Researcher: The target is the PH domain of human Rho GTPase-activating protein 25.

Target sequence: RPIKMGWLKKQRSIVKNWQQRYFVLRAQQLYYYKDEEDTKPQGCMYLPGCTIKEIATNPEEAGKFVFEIIPASWDQNRMGQDSYVLMASSQAEMEEWVKFLRRVAG

Starting minibinder: QPPPSVPRLKAIFRAIEAGIPRSGPPSPRTRRLKDEYLREYEELKALRAAAGERSAAEEYEEEDLAEGARYLREYFARQ

Predicted structure:
Amino acid sequence: RPIKMGWLKKQRSIVKNWQQRYFVLRAQQLYYYKDEEDTKPQGCMYLPGCTIKEIATNPEEAGKFVFEIIPASWDQNRMGQDSYVLMASSQAEMEEWVKFLRRVAG
Amino acid sequence: QPPPSVPRLKAIFRAIEAGIPRSGPPSPRTRRLKDEYLREYEELKALRAAAGERSAAEEYEEEDLAEGARYLREYFARQ
């Protein structure tokens, strides 16, 4: 029943390094897990009201496919939800993720 | 003094980052913030260990904070 699922690299919030996480877009939530078989997510984001921004890469990140999911202001202010900065393995994969995420975000 | 929390530790880390100069050593205040981060990070881990098994979300958060602690230890060891 997921709308889309797959591996993406997620940027950590403190030290800005990249780590593989399994993402599952289901209904209005984006979940992520350490492993594909895990049943308990490490986090999730409610997507309606989010903004999805494709990030232009600098020369050091040329050929990278990075996008940001910015939570709705109430989710940031009241719930403390941080943005997700994610990297896809290809342009086509990034475009597909962004398309589905924008559709759910409204 | 407020208890350690992930938002507080993130705020301390960002203050440390803002205090790192382009050249020369960081200020004494920035060094004190680094000590505060490392102390509170260990306190948070101890509190969660006493509370039992960590959730997947807590595991992720602690990995994130640990990377911060490693970065600070390495940077300040060179100063």

Modeller: All structures and outcomes here are computed predictions rather than measurements, so real binding may differ.

Researcher: What does F13Y/Y60D/L65M do to the binder?

Modeller: F13 in helix 1 and L65 in helix 3 rest against target I14. Y60, also in helix 3, contacts target K10, R21, Y32 and Q42. Predicted binding is improved, and this becomes the template for further mutations.

D60 forms a salt bridge with target R21 and a hydrogen bond with target Y32, suggesting that an acid suits this basic strand surface. Y13 reaches target I14 and V15, while M65 stays on target I14. Binder R14 gains a hydrogen bond to the target backbone, though some other polar contacts go. No single mutation can be credited.

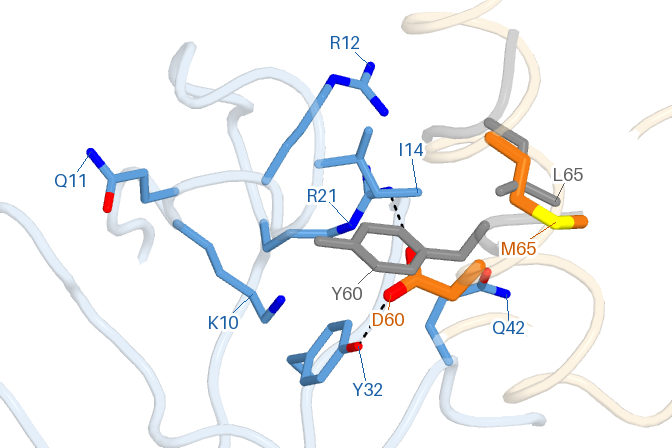
Y60D and L65M near target I14, R21, Y32 and Q42, with old side chains gray, new ones orange and target residues blue. Each close-up shows one of several predicted models, with close polar atoms joined by dashes; some don't hold up in repeat predictions, and the text doesn't count them.

Researcher: What about R14D/D64P/Y71Q?

Modeller: R14 in helix 1 and D64 in helix 3 hydrogen-bond to the target loop around S13, and Y71 contacts target V15 and N17. Predicted binding is greatly reduced, with no reliable placement of the binder. Proline probably disturbs the helix, and reversing the charge at 14 may add to the damage.

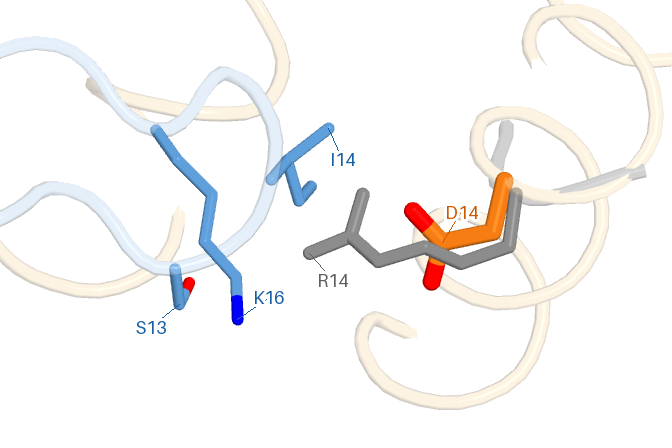
R14D, overlaid on the template's pose, beside target S13, I14 and K16.

Researcher: And R14D/E59Q/D60H?

Modeller: R14 holds the target loop backbone, E59 grazes target Q42, and D60 pairs with target R21. This round leaves predicted binding sharply reduced and the complex uncertain. Giving up polar contacts on both the loop and the strands is a plausible cause.

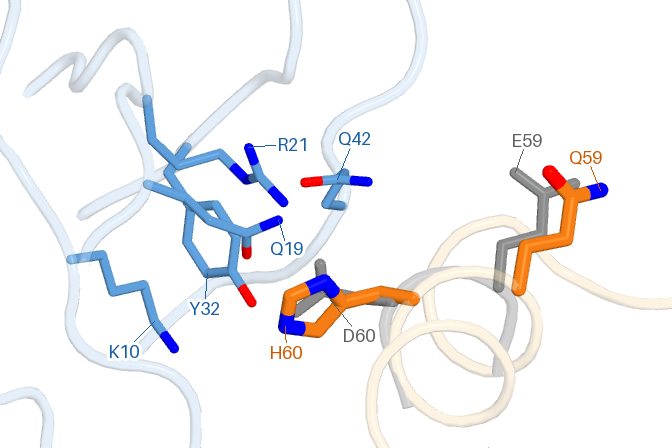
D60H and E59Q near target R21, Y32 and Q42.

Researcher: How does P7F/Y13R/A56Q fare?

Modeller: P7 has no lasting contact, Y13 covers target I14 and V15, and A56 in helix 3 sits against target K40 and Q42. Predicted binding is much reduced. No dependable pose emerges, but arginine may be a poor partner for the hydrophobic pair, and glutamine may crowd position 56.

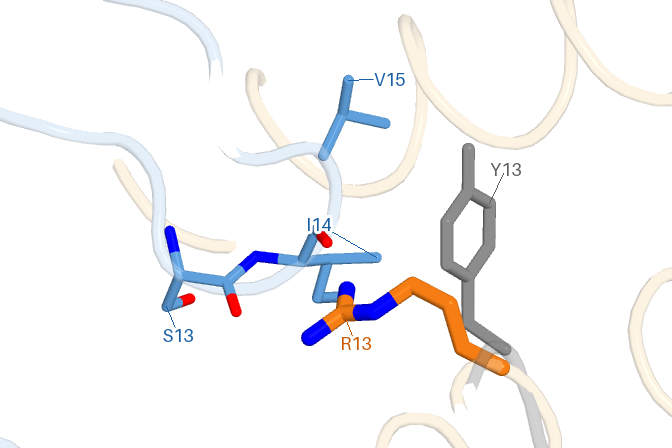
Y13R, placed on the template's pose, with target S13, I14 and V15.

Researcher: What happens with E53A/A56V/D64L?

Modeller: E53 lies in a loop without a steady partner, A56 meets target K40 and Q42, and D64 bonds with target R12 and S13. Predicted binding is heavily reduced, and the binder's position is unresolved. Leucine cannot make aspartate's salt bridge or hydrogen bonds, which may account for it.

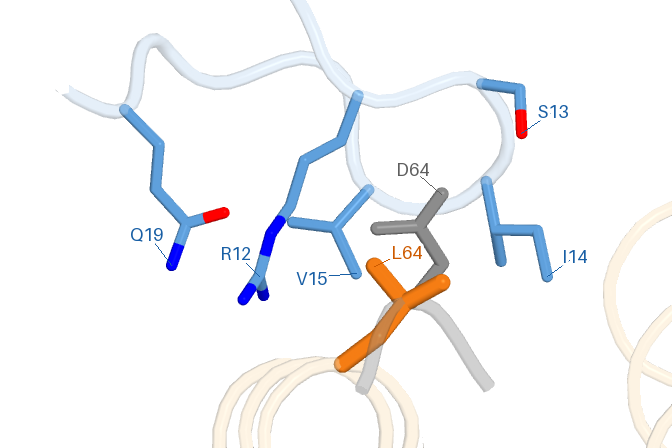
D64L beside target R12, S13, I14 and V15.

Researcher: And E63A/D64E/E67D, all in helix 3?

Modeller: E63 pairs with target R21 and K34, D64 with target R12 and S13, and E67 contacts target R12, V15 and N17. Here predicted binding is improved, making this the new template.

E64 hydrogen-bonds to the backbone of target S13, I14 and V15. Its extra methylene probably lets the carboxylate reach along the loop's amide groups. D67 forms a salt bridge with target R12, which also bonds to the backbone of binder A63. Binder R14 trades its hydrogen bonds to the loop for a salt bridge with target D82. The mutations' separate contributions are unknown.

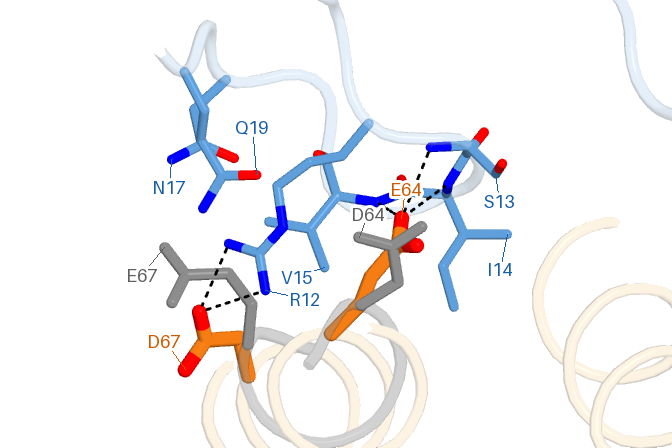
D64E and E67D with target R12 through V15 and N17.

Researcher: What follows from Y13F/E62R/D67E?

Modeller: Y13 touches target I14, E62 has no regular partner, and D67 contacts target R12 and V15. Predicted binding is strongly reduced. F13 still meets target I14 and E67 still pairs with target R12, but binder A63 loses its hydrogen bond, and binder K10, R14 and E67 lose some packing. These modest shifts explain the size of the drop poorly.

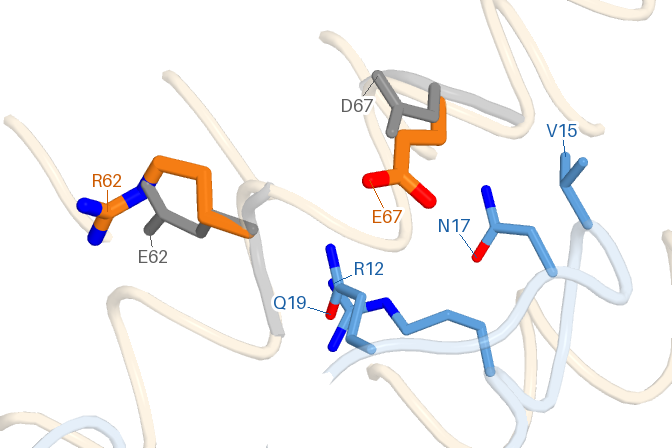
D67E and E62R with target R12, V15, N17 and Q19.

Researcher: How about Y13E/E64D/M65Q?

Modeller: Y13 and M65 both lie against target I14, while E64 grips the loop backbone. The result is greatly reduced predicted binding, without a trustworthy pose. Earlier templates accommodate D64, so I suspect the polar replacements around target I14, though the shorter acid may also cost something.

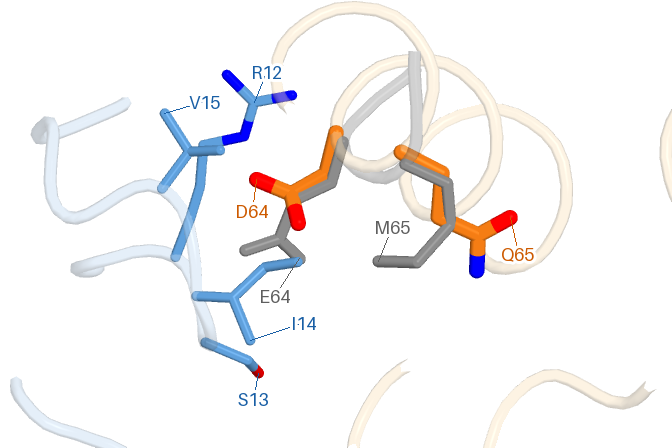
E64D and M65Q, superimposed on the template's pose, near target R12 through V15.

Researcher: And R14K/E64L/M65R?

Modeller: All three original residues touch target I14, with R14 also paired to target D82 and E64 bonded to the loop backbone. Predicted binding is severely reduced, and the arrangement is uncertain. Lysine keeps the charge at 14, so losing the carboxylate at 64 and adding a charge at 65 seem likelier causes.

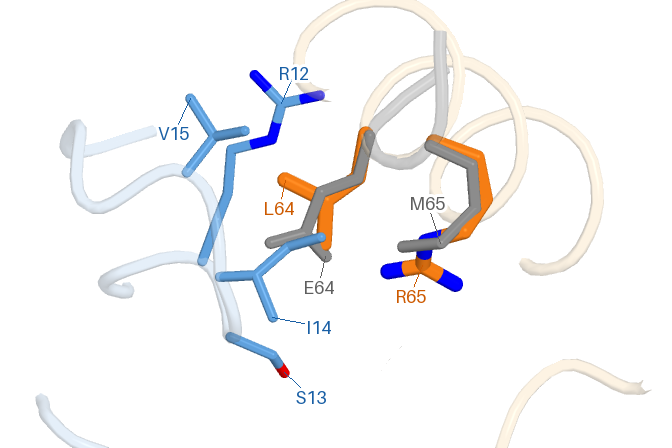
E64L and M65R, set on the template's pose, beside target R12 through V15.

Researcher: What does Y13V/R14T/D60T give?

Modeller: Y13 and R14 lean on target I14, and R14 and D60 pair with target D82 and R21 respectively. Predicted binding is far reduced, with no clear docking. Threonine can replace neither salt bridge, and these beta-branched residues may also weaken the helices.

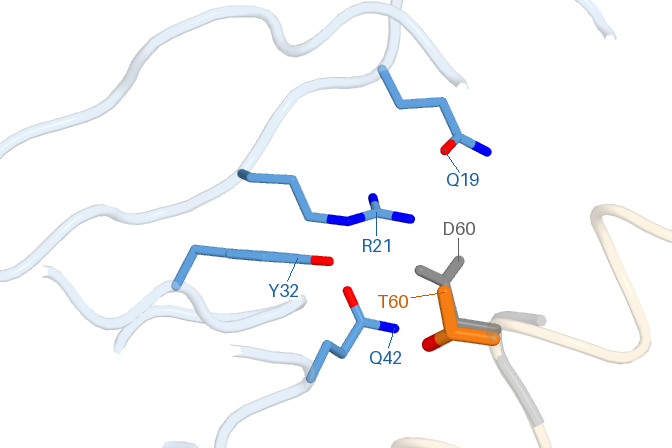
D60T, overlaid on the template's pose, near target R21, Y32 and Q42.

Researcher: What about K10T/R14H/E64I?

Modeller: Binder K10 in helix 1 hydrogen-bonds to target S13 and joins R14 in pairing with target D82. E64 holds the loop backbone. Predicted binding is sharply reduced. New contacts cannot be assigned reliably, but the mutations probably strip away much of the polar network around the loop.

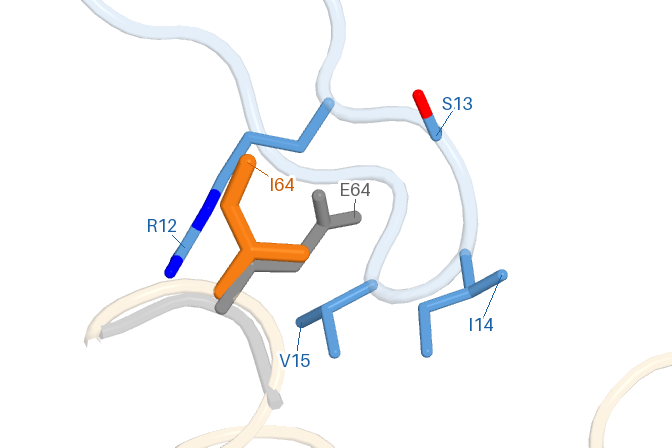
E64I, placed on the template's pose, with target R12 through V15.

Researcher: And Y13M/D60V/M65N?

Modeller: Y13 and M65 contact target I14, and D60 meets target R21 and Q42. This combination has much reduced predicted binding and no settled pose. Valine cannot complement the target arginine's charge, and asparagine likely covers the isoleucine less well than methionine.

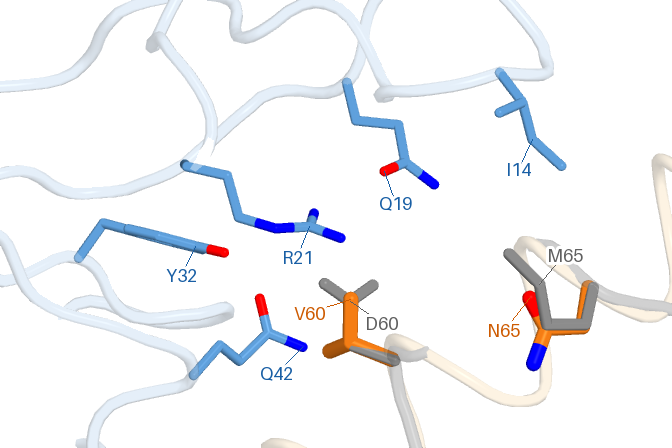
D60V and M65N, superimposed on the template's pose, near target I14, R21 and Q42.

Researcher: How does S23E/E43A/R54E turn out?

Modeller: S23 and R54 are in binder loops and E43 is in helix 2, none in steady contact with the target. Predicted binding is greatly reduced. The replacements find no partners either. E64 gains a hydrogen bond to target S13, while it and D67 stop packing against target V15. The contacts do not explain so large a loss.

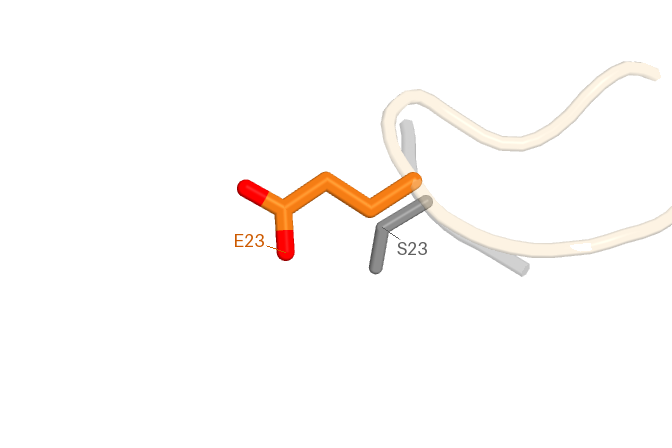
S23E, with the old binder overlaid on the new pose and no target residue near enough to draw.

Researcher: What about Y37F/A63E/D67E?

Modeller: Y37 in helix 2 brushes target I14, the A63 backbone bonds to target R12, and D67 contacts target R12 and V15. Predicted binding is strongly reduced. F37 has no steady contact, E63 pairs with target R12 and K34, and E67 meets target V15 and N17 but lacks the salt bridge. Both rounds containing D67E fare badly, hinting that the shorter acid fits better alongside E64, although neither isolates it.

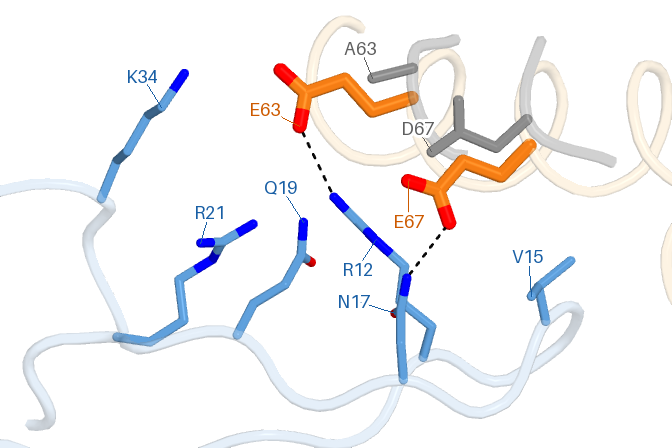
D67E and A63E near target R12, V15, N17 and K34.

Researcher: And K10N/D60Y/E64M?

Modeller: Binder K10 pairs with target D82, D60 with target R21, and E64 bonds to the loop backbone. Predicted binding is heavily reduced, leaving no credible pose. The starting design accommodates Y60, so the combined removal of these charged groups is a likelier cause than tyrosine's bulk alone.

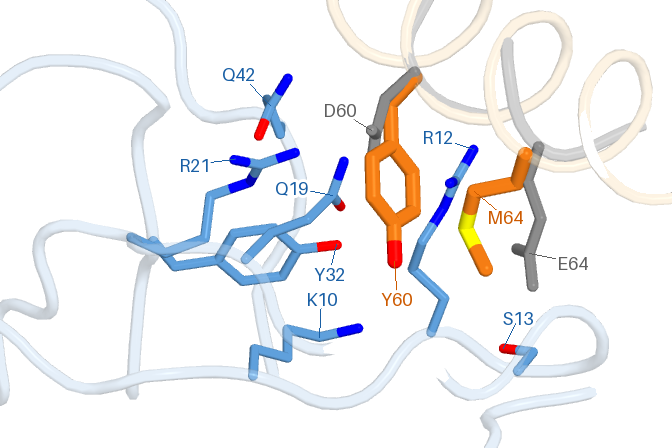
D60Y and E64M, set on the template's pose, with target R12, S13, R21 and Y32.

Researcher: What does E17I/G68A/R78Q do?

Modeller: E17 in helix 1 and R78 in helix 3 have no stable target contacts, and G68 just grazes target V15. Predicted binding is improved, and the template now takes these mutations.

A68 lightly touches target I14 and V15, while I17 and Q78 make no steady contact. Binder R14 gains a hydrogen bond to target S13, and D67 loses its packing against target V15. Alanine may stabilize helix 3 better than glycine, but the contacts offer no clear explanation.

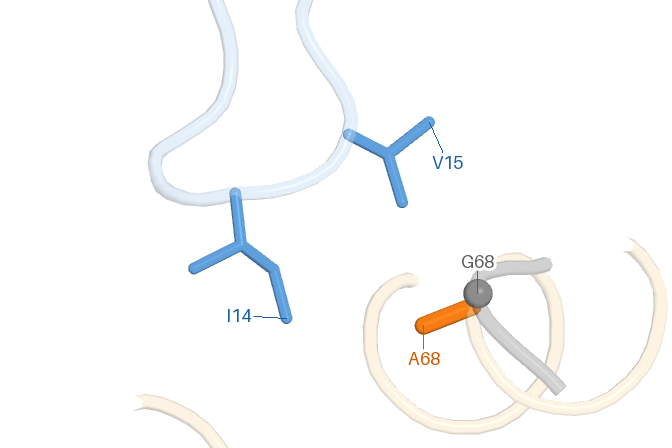
G68A beside target I14 and V15.

Researcher: How about Y13F/I20L/A63E?

Modeller: Y13 rests on target I14, loop residue I20 has no regular partner, and A63 bonds to target R12 through its backbone. Predicted binding is essentially unchanged, so the template stays. F13 keeps the packing, while E63 only brushes target R12. The tyrosine hydroxyl seems dispensable, and tolerance of Y13F and A63E here adds to the suspicion on D67E, which accompanies each in an earlier round.

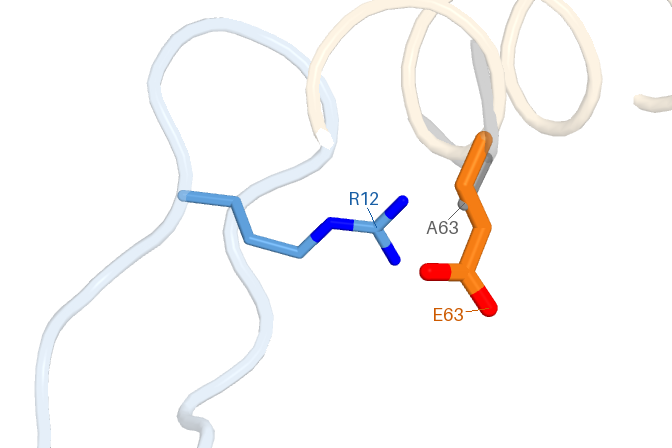
A63E beside target R12.

Researcher: And A57L/D60L/M65E?

Modeller: A57 and D60 sit against target Q42, D60 also pairs with target R21, and M65 touches target I14. Predicted binding is severely reduced, and the pose is unreliable. The chemistry looks mismatched, with a hydrocarbon facing the arginine and an acid facing the isoleucine.

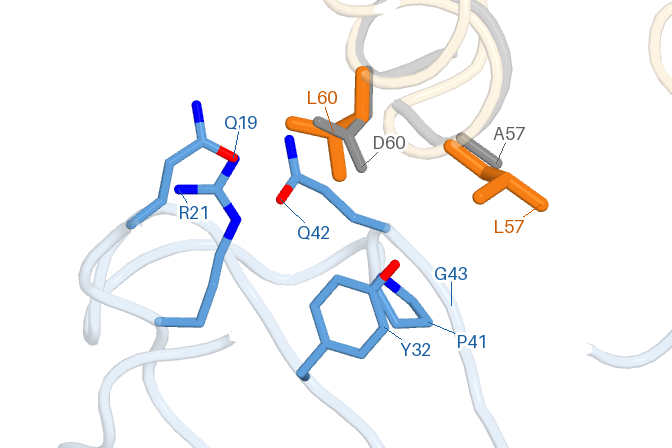
D60L and A57L, overlaid on the template's pose, near target R21, Y32 and Q42.

Researcher: Which design is best overall?

Modeller: The one carrying F13Y/E17I/Y60D/E63A/D64E/L65M/E67D/G68A/R78Q. Its predicted binding is greatly improved over the start, and its interface is modelled with confidence.

Final sequence: QPPPSVPRLKAIYRAIIAGIPRSGPPSPRTRRLKDEYLREYEELKALRAAAGERSAAEEDEEAEMADAARYLREYFAQQ

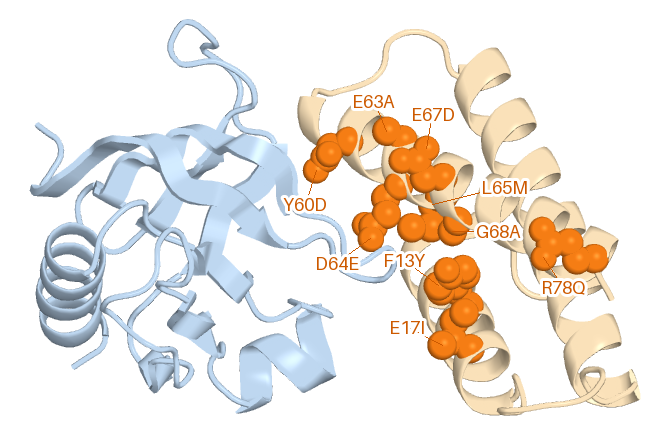
The whole final complex, with the target pale blue, the binder pale orange and side chains that differ from the start as orange spheres.

Researcher: What does this target want from a binder?

Modeller: The predictions favor gripping the target loop from R12 to V15 in two ways. Glutamate at binder position 64 hydrogen-bonds to its backbone, while an aromatic ring at 13 and a hydrophobic side chain such as methionine at 65 cover target I14.

Complementary charges surround that grip. Binder K10 and R14 face target D82, D60 faces target R21, and D67 faces target R12. Alanines at binder positions 56 and 57 fit against target Q42.

Because the mutations come in groups, each preference is an inference. The predictions favor avoiding proline or hydrophobic residues at 64, charged or small polar residues at 13 and 65, loss of the charges at 10, 14 and 60, and probably glutamate at 67 alongside E64. Even positions away from the interface cannot be assumed free to change.